Designing a minibinder for a DUF4440 domain-containing protein

How can a small helical binder cover nonpolar side chains while accommodating the charged and polar groups around them? That is the problem at this site on a DUF4440 domain-containing protein from the Terrabacteria group, where largely hydrophobic strands lie beside a helix bearing acidic residues and loops carrying both kinds of charge.

Target sequence: MNNSVEEVREVLERYIKGTYTADIPMLESVFHIEARMTGYLGDQLLIGTPAPFIEDMGSQASMKEQGIPYQAEVRDVEVNGSVAKATVHETGFRGSAELVDHFHLLCENGEWKIISKTFTTIG

Starting binder, 63 residues: NPEEAAIRKLLANIGEDIEYVEGLMKWAKERGAPEAEQESLRSELRAKKAKRARYEELLREAQ

Predicted complex (target, then binder):
């Protein structure tokens, strides 16, 4: 229903804000315990859990603190019952990178969580 | 046995996380990332390798 679309969008907005501000609790809150992150940064194939991503974001001054012009947009949200997918387009990640993230989400015990992020640098 | 299987899952997951961080390091170098970022990634990698060594010890003890 439309309320579920708003809930999924809010999870992805928390992902974006947590990434920009290096808010570790916020980032941890959006991922399912079994979540996987798989994709490409340049030519590098990365496969893992959210943990190394979250640790990297929190390891130094946030992009917000550094004044990096990071922006991201949630697109193409589709909800079917207790599963969902969506796309996030990011620009200015780490200053210059542009990414597309394809997310899948689950609703479990009334909470929407990211179960899969598949991503690539573009451009 | 169930304990051994659980430890083997931890080893698989940490192995993938190590490769993920190594990828982050290569990408950081490719883009000329600040040295502070590169140092932070090296520290993260050392911590994960230490954790893997600890899981390897636990597996040996469970066998």
């Amino acid at each position: 229903m439309n309320n579920s679309v708003e809930e999924v969008r809010e999870v992805l907005e928390r992902y974006i804000k947590g990434t920009y501000t290096a808010d570790i609790p916020m980032l941890e809150s959006v991922f399912h315990i079994e979540a996987r992150m798989t994709g490409y940064l340049g030519d590098q194939l990365l496969i893992g859990t959210p943990a190394p991503f979250i640790e990297d974001m929190g390891s130094q001054a946030s992009m917000k603190e550094q004044g990096i012009p990071y922006q991201a947009e949630v697109r193409d949200v589709e909800v079917n019952g207790s599963v969902a997918k969506a796309t996030v387009h990011e620009t200015g990640f780490r200053g210059s990178a542009e990414l597309v993230d394809h997310f899948h989400l689950l609703c479990e015990n009334g909470e929407w969580k990211i179960i899969s992020k598949t991503f690539t640098t573009i451009g | 046995n169930p304990e051994e299987a659980a430890i083997r899952k931890l080893l698989a997951n940490i192995g993938e996380d190590i490769e993920y961080v190594e990828g982050l390091m290569k990408w950081a170098k490719e883009r000329g990332a600040p040295e502070a970022e590169q140092e932070s990634l090296r520290s993260e990698l050392r911590a994960k390798k230490a954790k893997r060594a600890r899981y390897e010890e636990l597996l040996r003890e469970a066998q």

None of these binders has been made or tested, so all structures and outcomes are computed rather than measured. In the starting model, the binder's first helix lays Y20, L24 and W27 against the target, while its second helix faces target E55, D56, S59 and R94. Each mutant is built from and compared with the baseline, the best design so far.

Mutant 1. If we introduce S40G, does binding go down? Prediction: No, it goes up. In the binder's second helix, S40 hydrogen-bonds to target S59, whereas glycine, with no side chain, only grazes it. The contacts do not explain why giving up this bond helps. S40G joins the baseline.

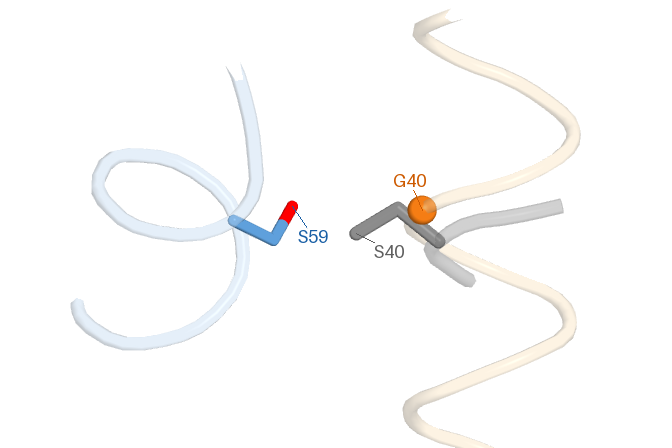
S40G beside target S59, with the old side chain in gray, the new residue in orange and target residues in blue. Dashes in these pictures mark polar contacts in a single prediction; the discussion ignores those that don't recur across predictions.

Mutant 2. Does D17W do anything to binding at all? Prediction: Not really, it is neutral. D17, in the binder's first helix, rests against target P52, and the larger tryptophan also reaches E55. Meanwhile binder E16 trades its salt bridge with target R36 for hydrogen bonds to T49, and binder Y20 loses target I47 and G48. Gains and losses may cancel. The baseline keeps D17.

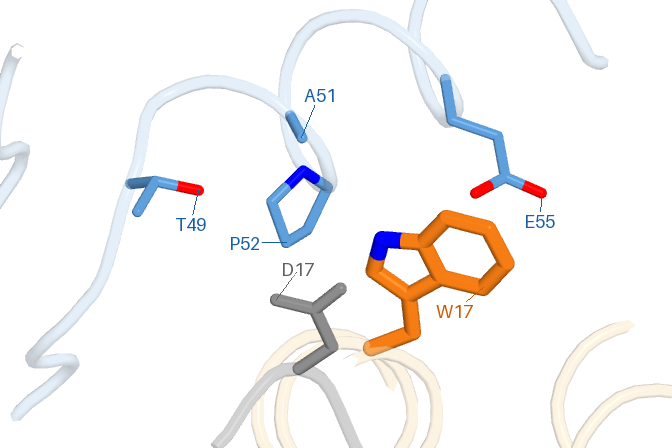
D17W with target T49, A51, P52 and E55.

Mutant 3. What is the expected affinity change for E37K? Prediction: A large decrease. E37, in the binder's second helix, lies against target Q60 and forms a salt bridge with R94. With lysine there, the binder cannot be placed reliably on the target. Reversing the charge plausibly turns attraction to the arginine into repulsion. E37 stays.

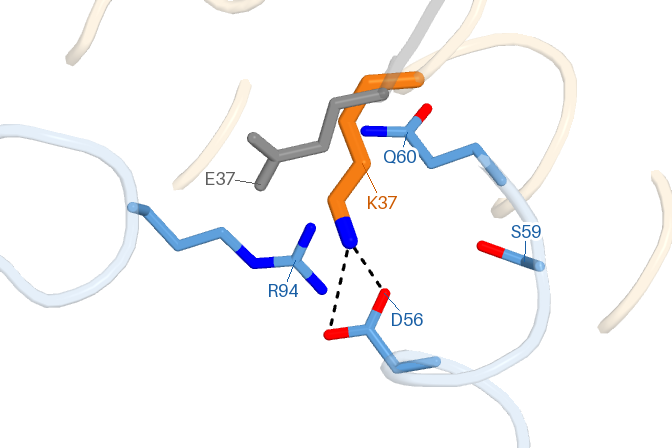
E37K with target D56, S59, Q60 and R94.

Mutant 4. R31F would impair recognition of the target: true? Prediction: True, and severely. R31, in the binder's first helix, lies against target R94 despite their shared positive charge. Phenylalanine removes that pairing, yet no dependable binding arrangement emerges. The position may need a flexible polar side chain, though the contacts do not establish this. The mutation is dropped.

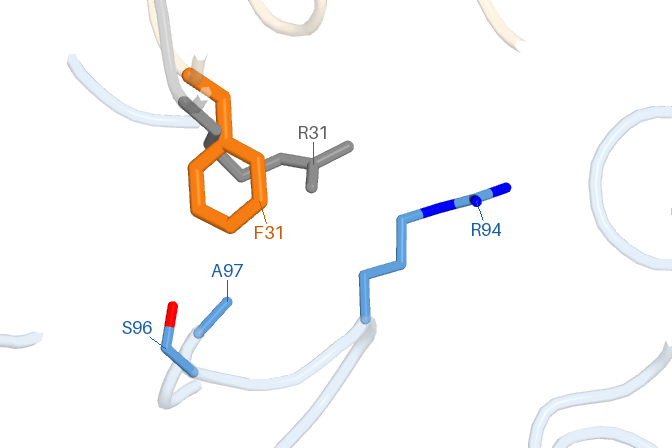
R31F with target R94, S96 and A97.

Mutant 5. Would E22K/K26D hurt the binder's grip on the target? Prediction: No, it would improve it greatly. Both mutations lie in the first helix. Position 22 has no lasting target contact before or after, and position 26 touches target Q44 either way. The gains appear elsewhere: binder K9 forms a salt bridge with target E34, binder N13 meets target T49, and binder D17 hydrogen-bonds to that threonine's backbone. Redistributing charge may seat the helix better, but neither mutation can be credited alone. Both enter the baseline.

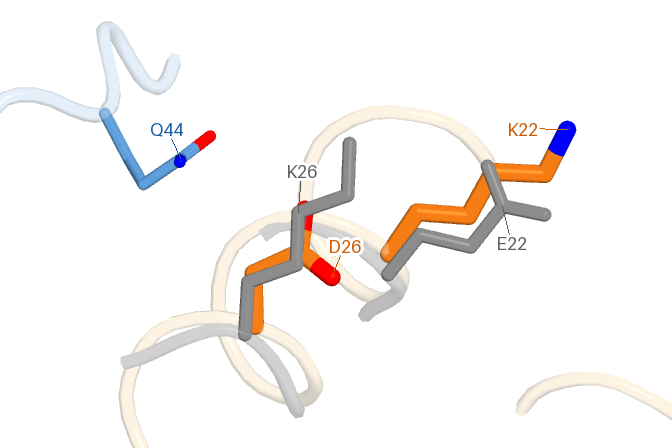
E22K/K26D with target Q44.

Mutant 6. Would D17G/K48L hurt how this binder sticks to the target? Prediction: Yes, it should hurt badly. Glycine gives up the hydrogen bonds from binder D17 to target T49. In the second helix, leucine loses the salt bridge from binder K48 to target E55, along with its contact with P52. The binder shifts, breaking its salt bridges to target E34 and R36. Lost polar anchoring is a likely cause, though this mutant cannot separate the mutations. Neither is kept.

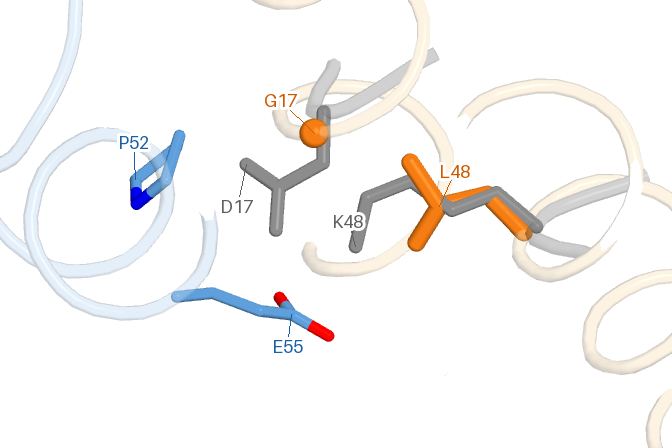
D17G/K48L with target P52 and E55, the old binder superimposed on the new placement.

Mutant 7. If we introduce K9L, does binding go down? Prediction: Yes, it drops sharply. K9, early in the binder's first helix, pairs with target E34, while the uncharged leucine finds no stable partner. The binder moves, and its N13, E16 and D17 lose interactions with target T49 or R36. The lysine's salt bridge seems to help hold this end of the helix in register. K9 stays.

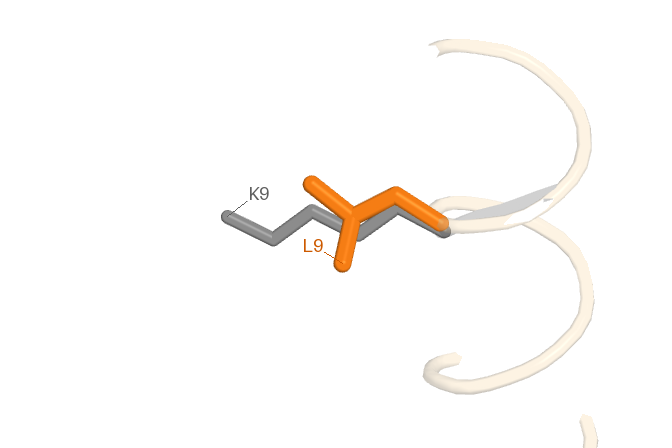
K9L, with no target residue near enough to be drawn.

Mutant 8. Does Y20L/L24H do anything to binding at all? Prediction: Yes, it weakens it greatly. In the binder's first helix, Y20 covers target M37, L46, I47, G48 and P52, while binder L24 meets target P52 and D56. The mutant yields no trustworthy model of the complex. Replacing a broad ring with leucine and a hydrophobic neighbor with polar histidine may spoil this largely nonpolar fit, but their separate effects are unknown. The baseline is unchanged.

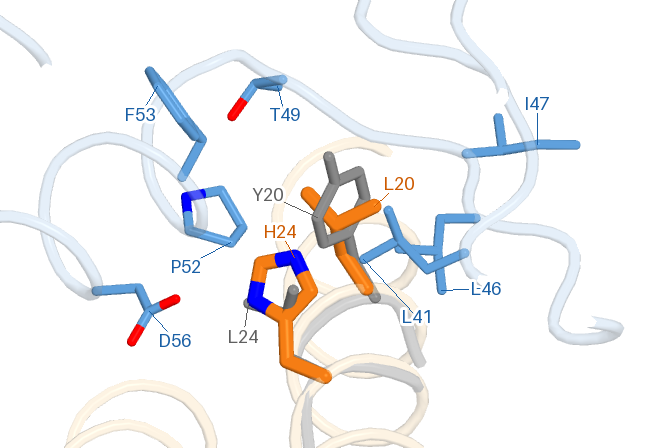
Y20L/L24H overlaid on the earlier design's placement, near target L41, L46, I47, P52 and D56.

Mutant 9. What is the expected affinity change for D17G/K48A? Prediction: A large decrease. Glycine again forfeits the aspartate's hydrogen bonds to target T49, and alanine does not reach target P52 or E55. The binder slips, its E16 moving from target R36 to T49 and its K9 leaving target E34. The resemblance to mutant 6 suggests a shared cause, but both mutants remove D17 and K48 together. The pair is set aside.

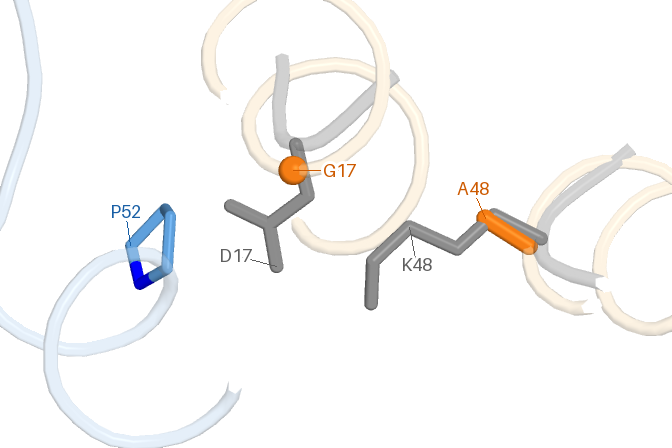
D17G/K48A with target P52, the old binder superimposed on the new placement.

Mutant 10. K48S would impair recognition of the target: true? Prediction: Not true; recognition would improve. Serine gives up the lysine's contact with target P52 and salt bridge to E55, which it merely brushes. Binder E44 also approaches the like-charged target D56, and binder R31 stops resting on target R94. These changes do not explain the gain. Still, the lysine is evidently dispensable, which casts suspicion on D17G in mutants 6 and 9. K48S joins the baseline.

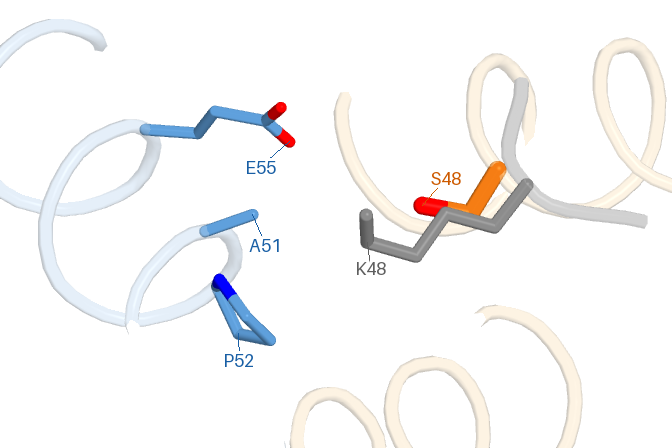
K48S with target A51, P52 and E55.

Mutant 11. Would Y20F hurt the binder's grip on the target? Prediction: No, binding should hold steady. Phenylalanine keeps the tyrosine's contacts with target M37, L46, I47, G48 and P52 and adds F119. This hydrophobic patch appears to use the aromatic ring, with little need for the hydroxyl. The baseline retains Y20.

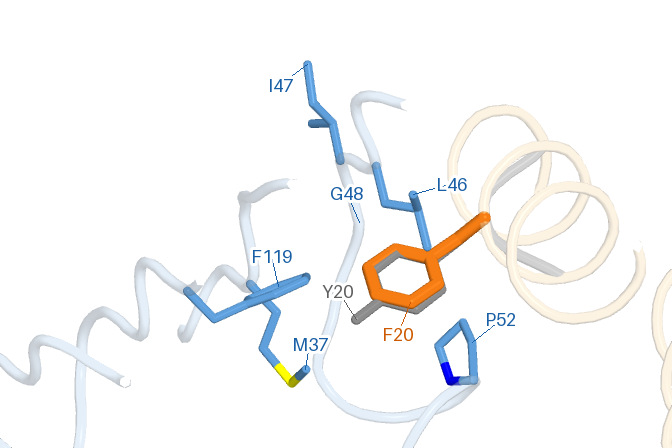
Y20F with target M37, L46, I47, G48, P52 and F119.

Mutant 12. Would D17G/G40Q hurt how this binder sticks to the target? Prediction: Yes, a great deal. Glutamine adds a hydrogen bond to target S59 and a contact with Q60, but position 17 loses its bonds to target T49. The binder shifts again, parting from its salt-bridge partners, target E34 and R36. This recurring pattern implicates D17G, although it is not tested alone. Since tryptophan is tolerated in an earlier baseline, glycine's lack of bulk or its tendency to loosen helices may matter. Neither mutation is kept.

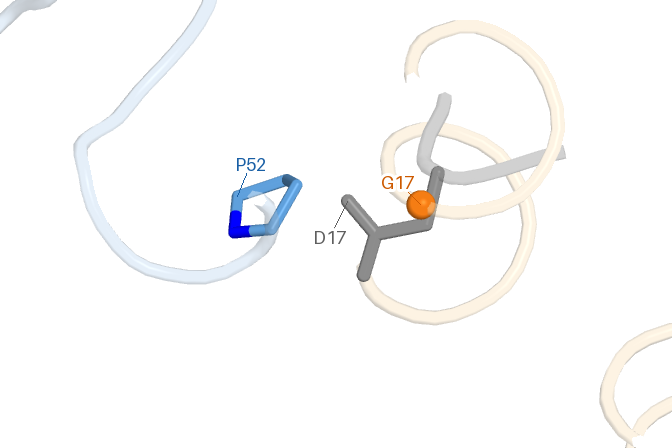
D17G with target P52, the old binder superimposed on the new placement.

Mutant 13. If we introduce R31L/L41I, does binding go down? Prediction: Yes, it falls steeply. Binder R31 sits near target R94, whereas leucine there makes no persistent contact. In the second helix, binder L41 rests on target D56, which isoleucine hardly reaches. Binder Y20 and V21 also lose some packing. Either the lost charge or isoleucine's branching near the backbone could disturb the fit. The baseline stands.

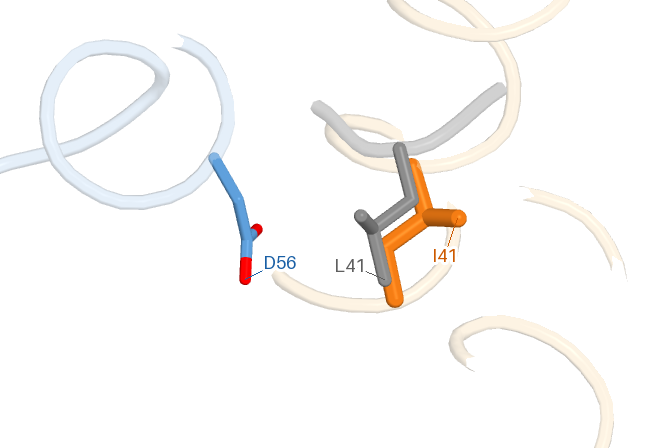
The binder's L41I mutation with target D56.

Mutant 14. Does L41F do anything to binding at all? Prediction: Yes, it weakens it severely. Phenylalanine touches target D56 just as leucine does, but binder L24 loses that same partner and binder Y20 loses target G48. The bulky ring may nudge the first helix out of its best fit, although the contact changes are modest for so large an effect. Binder L41 stays.

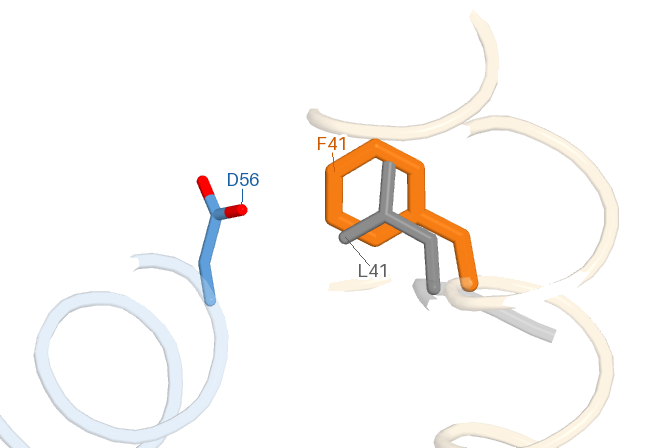
The binder's L41F mutation with target D56.

Mutant 15. What is the expected affinity change for W27K? Prediction: A large decrease. W27, in the binder's first helix, nestles among target L41, F93, A97 and T121. With lysine, the binder has no convincing position on the target. A slender, charged side chain is probably a poor substitute for a broad indole ring on this mostly hydrophobic surface. W27 stays.

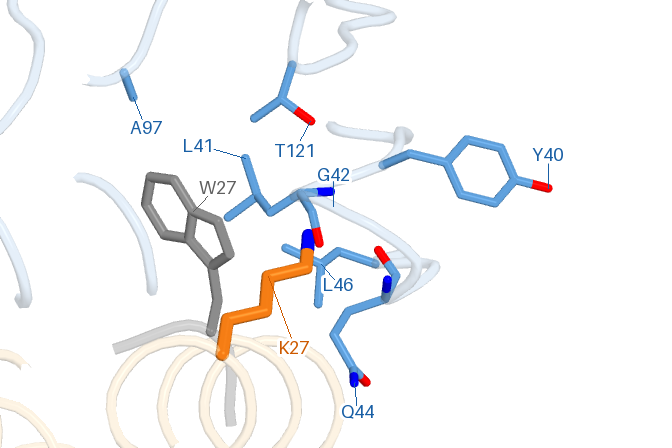
W27K overlaid on the earlier design's placement, near target L41, Q44, L46, A97 and T121.

Mutant 16. G40N would impair recognition of the target: true? Prediction: Not true; recognition stays steady. Where glycine only skims target S59, asparagine lies against it and hydrogen-bonds to its backbone. Binder N13 gains a hydrogen bond to target R36, while binder Y20 loses target G48. As in mutant 1, bonding to target S59 brings no evident advantage. The baseline keeps G40.

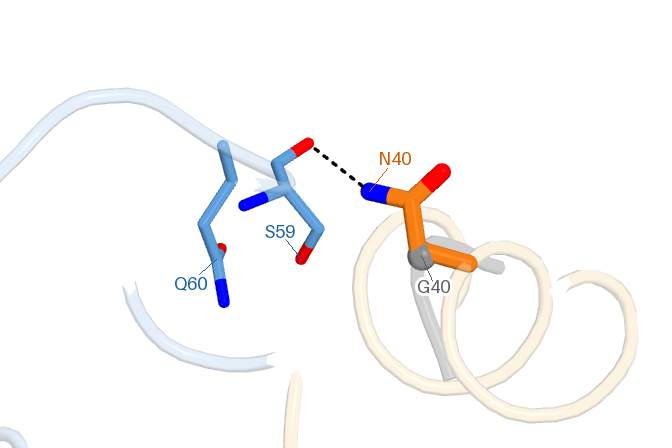
G40N with target S59 and Q60.

Mutant 17. Would D26G hurt the binder's grip on the target? Prediction: No, binding should be about the same. Glycine gives up most of the aspartate's contact with target Q44, and binder R31 settles back against target R94. The aspartate thus seems unnecessary, so the gain in mutant 5 may come from removing K26, adding K22, or both. D26 is retained.

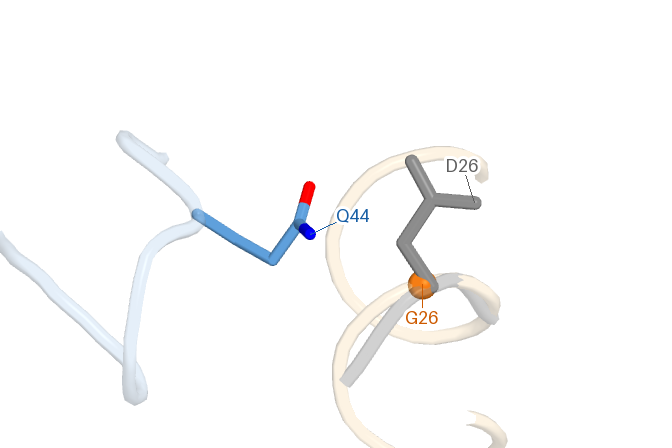
D26G with target Q44.

The best design overall is mutant 10, which carries E22K/K26D/S40G/K48S. It is predicted to bind far better than the starting binder, and its interface is modelled with confidence.

Final sequence: NPEEAAIRKLLANIGEDIEYVKGLMDWAKERGAPEAEQEGLRSELRASKAKRARYEELLREAQ

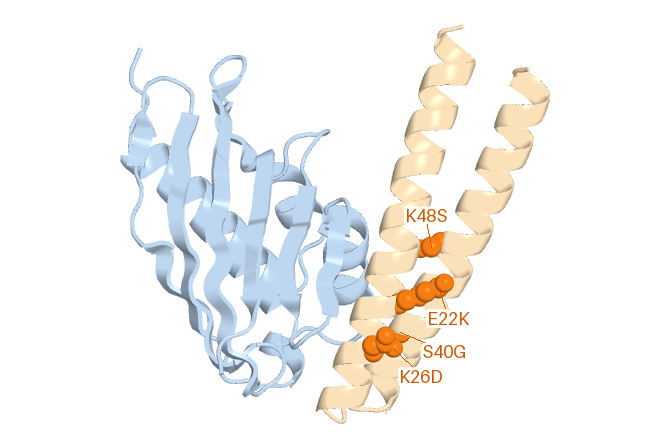
The final complex, with the target in pale blue, the binder in pale orange and the side chains that differ from the start as orange spheres.

What does this target want from a binder? The predictions favor an aromatic center on the first helix. That means tyrosine or phenylalanine at binder position 20, over target M37, L46, I47, G48 and P52, and tryptophan at 27, against target L41, F93, A97 and T121. Leucines at binder positions 24 and 41 extend the packing onto target D56, although 24 is never varied alone.

Around that center, the predictions favor matched polar partners: binder K9 with target E34, binder E37 with target R94, and binder D17 with target T49. Binder E16 pairs with target R36 but is not tested directly. Arginine is preferred at binder position 31 despite the like charge nearby. Glycine or asparagine suits position 40, serine suits 48, and E22K/K26D helps as a pair, with glycine also acceptable at 26.

The predictions argue against lysine at binder positions 27 and 37, leucine at 9, phenylalanine at 31 or 41, and probably glycine at 17. They also caution against valuing every polar contact equally, since the design improves on giving up a hydrogen bond at position 40 and a salt bridge at 48.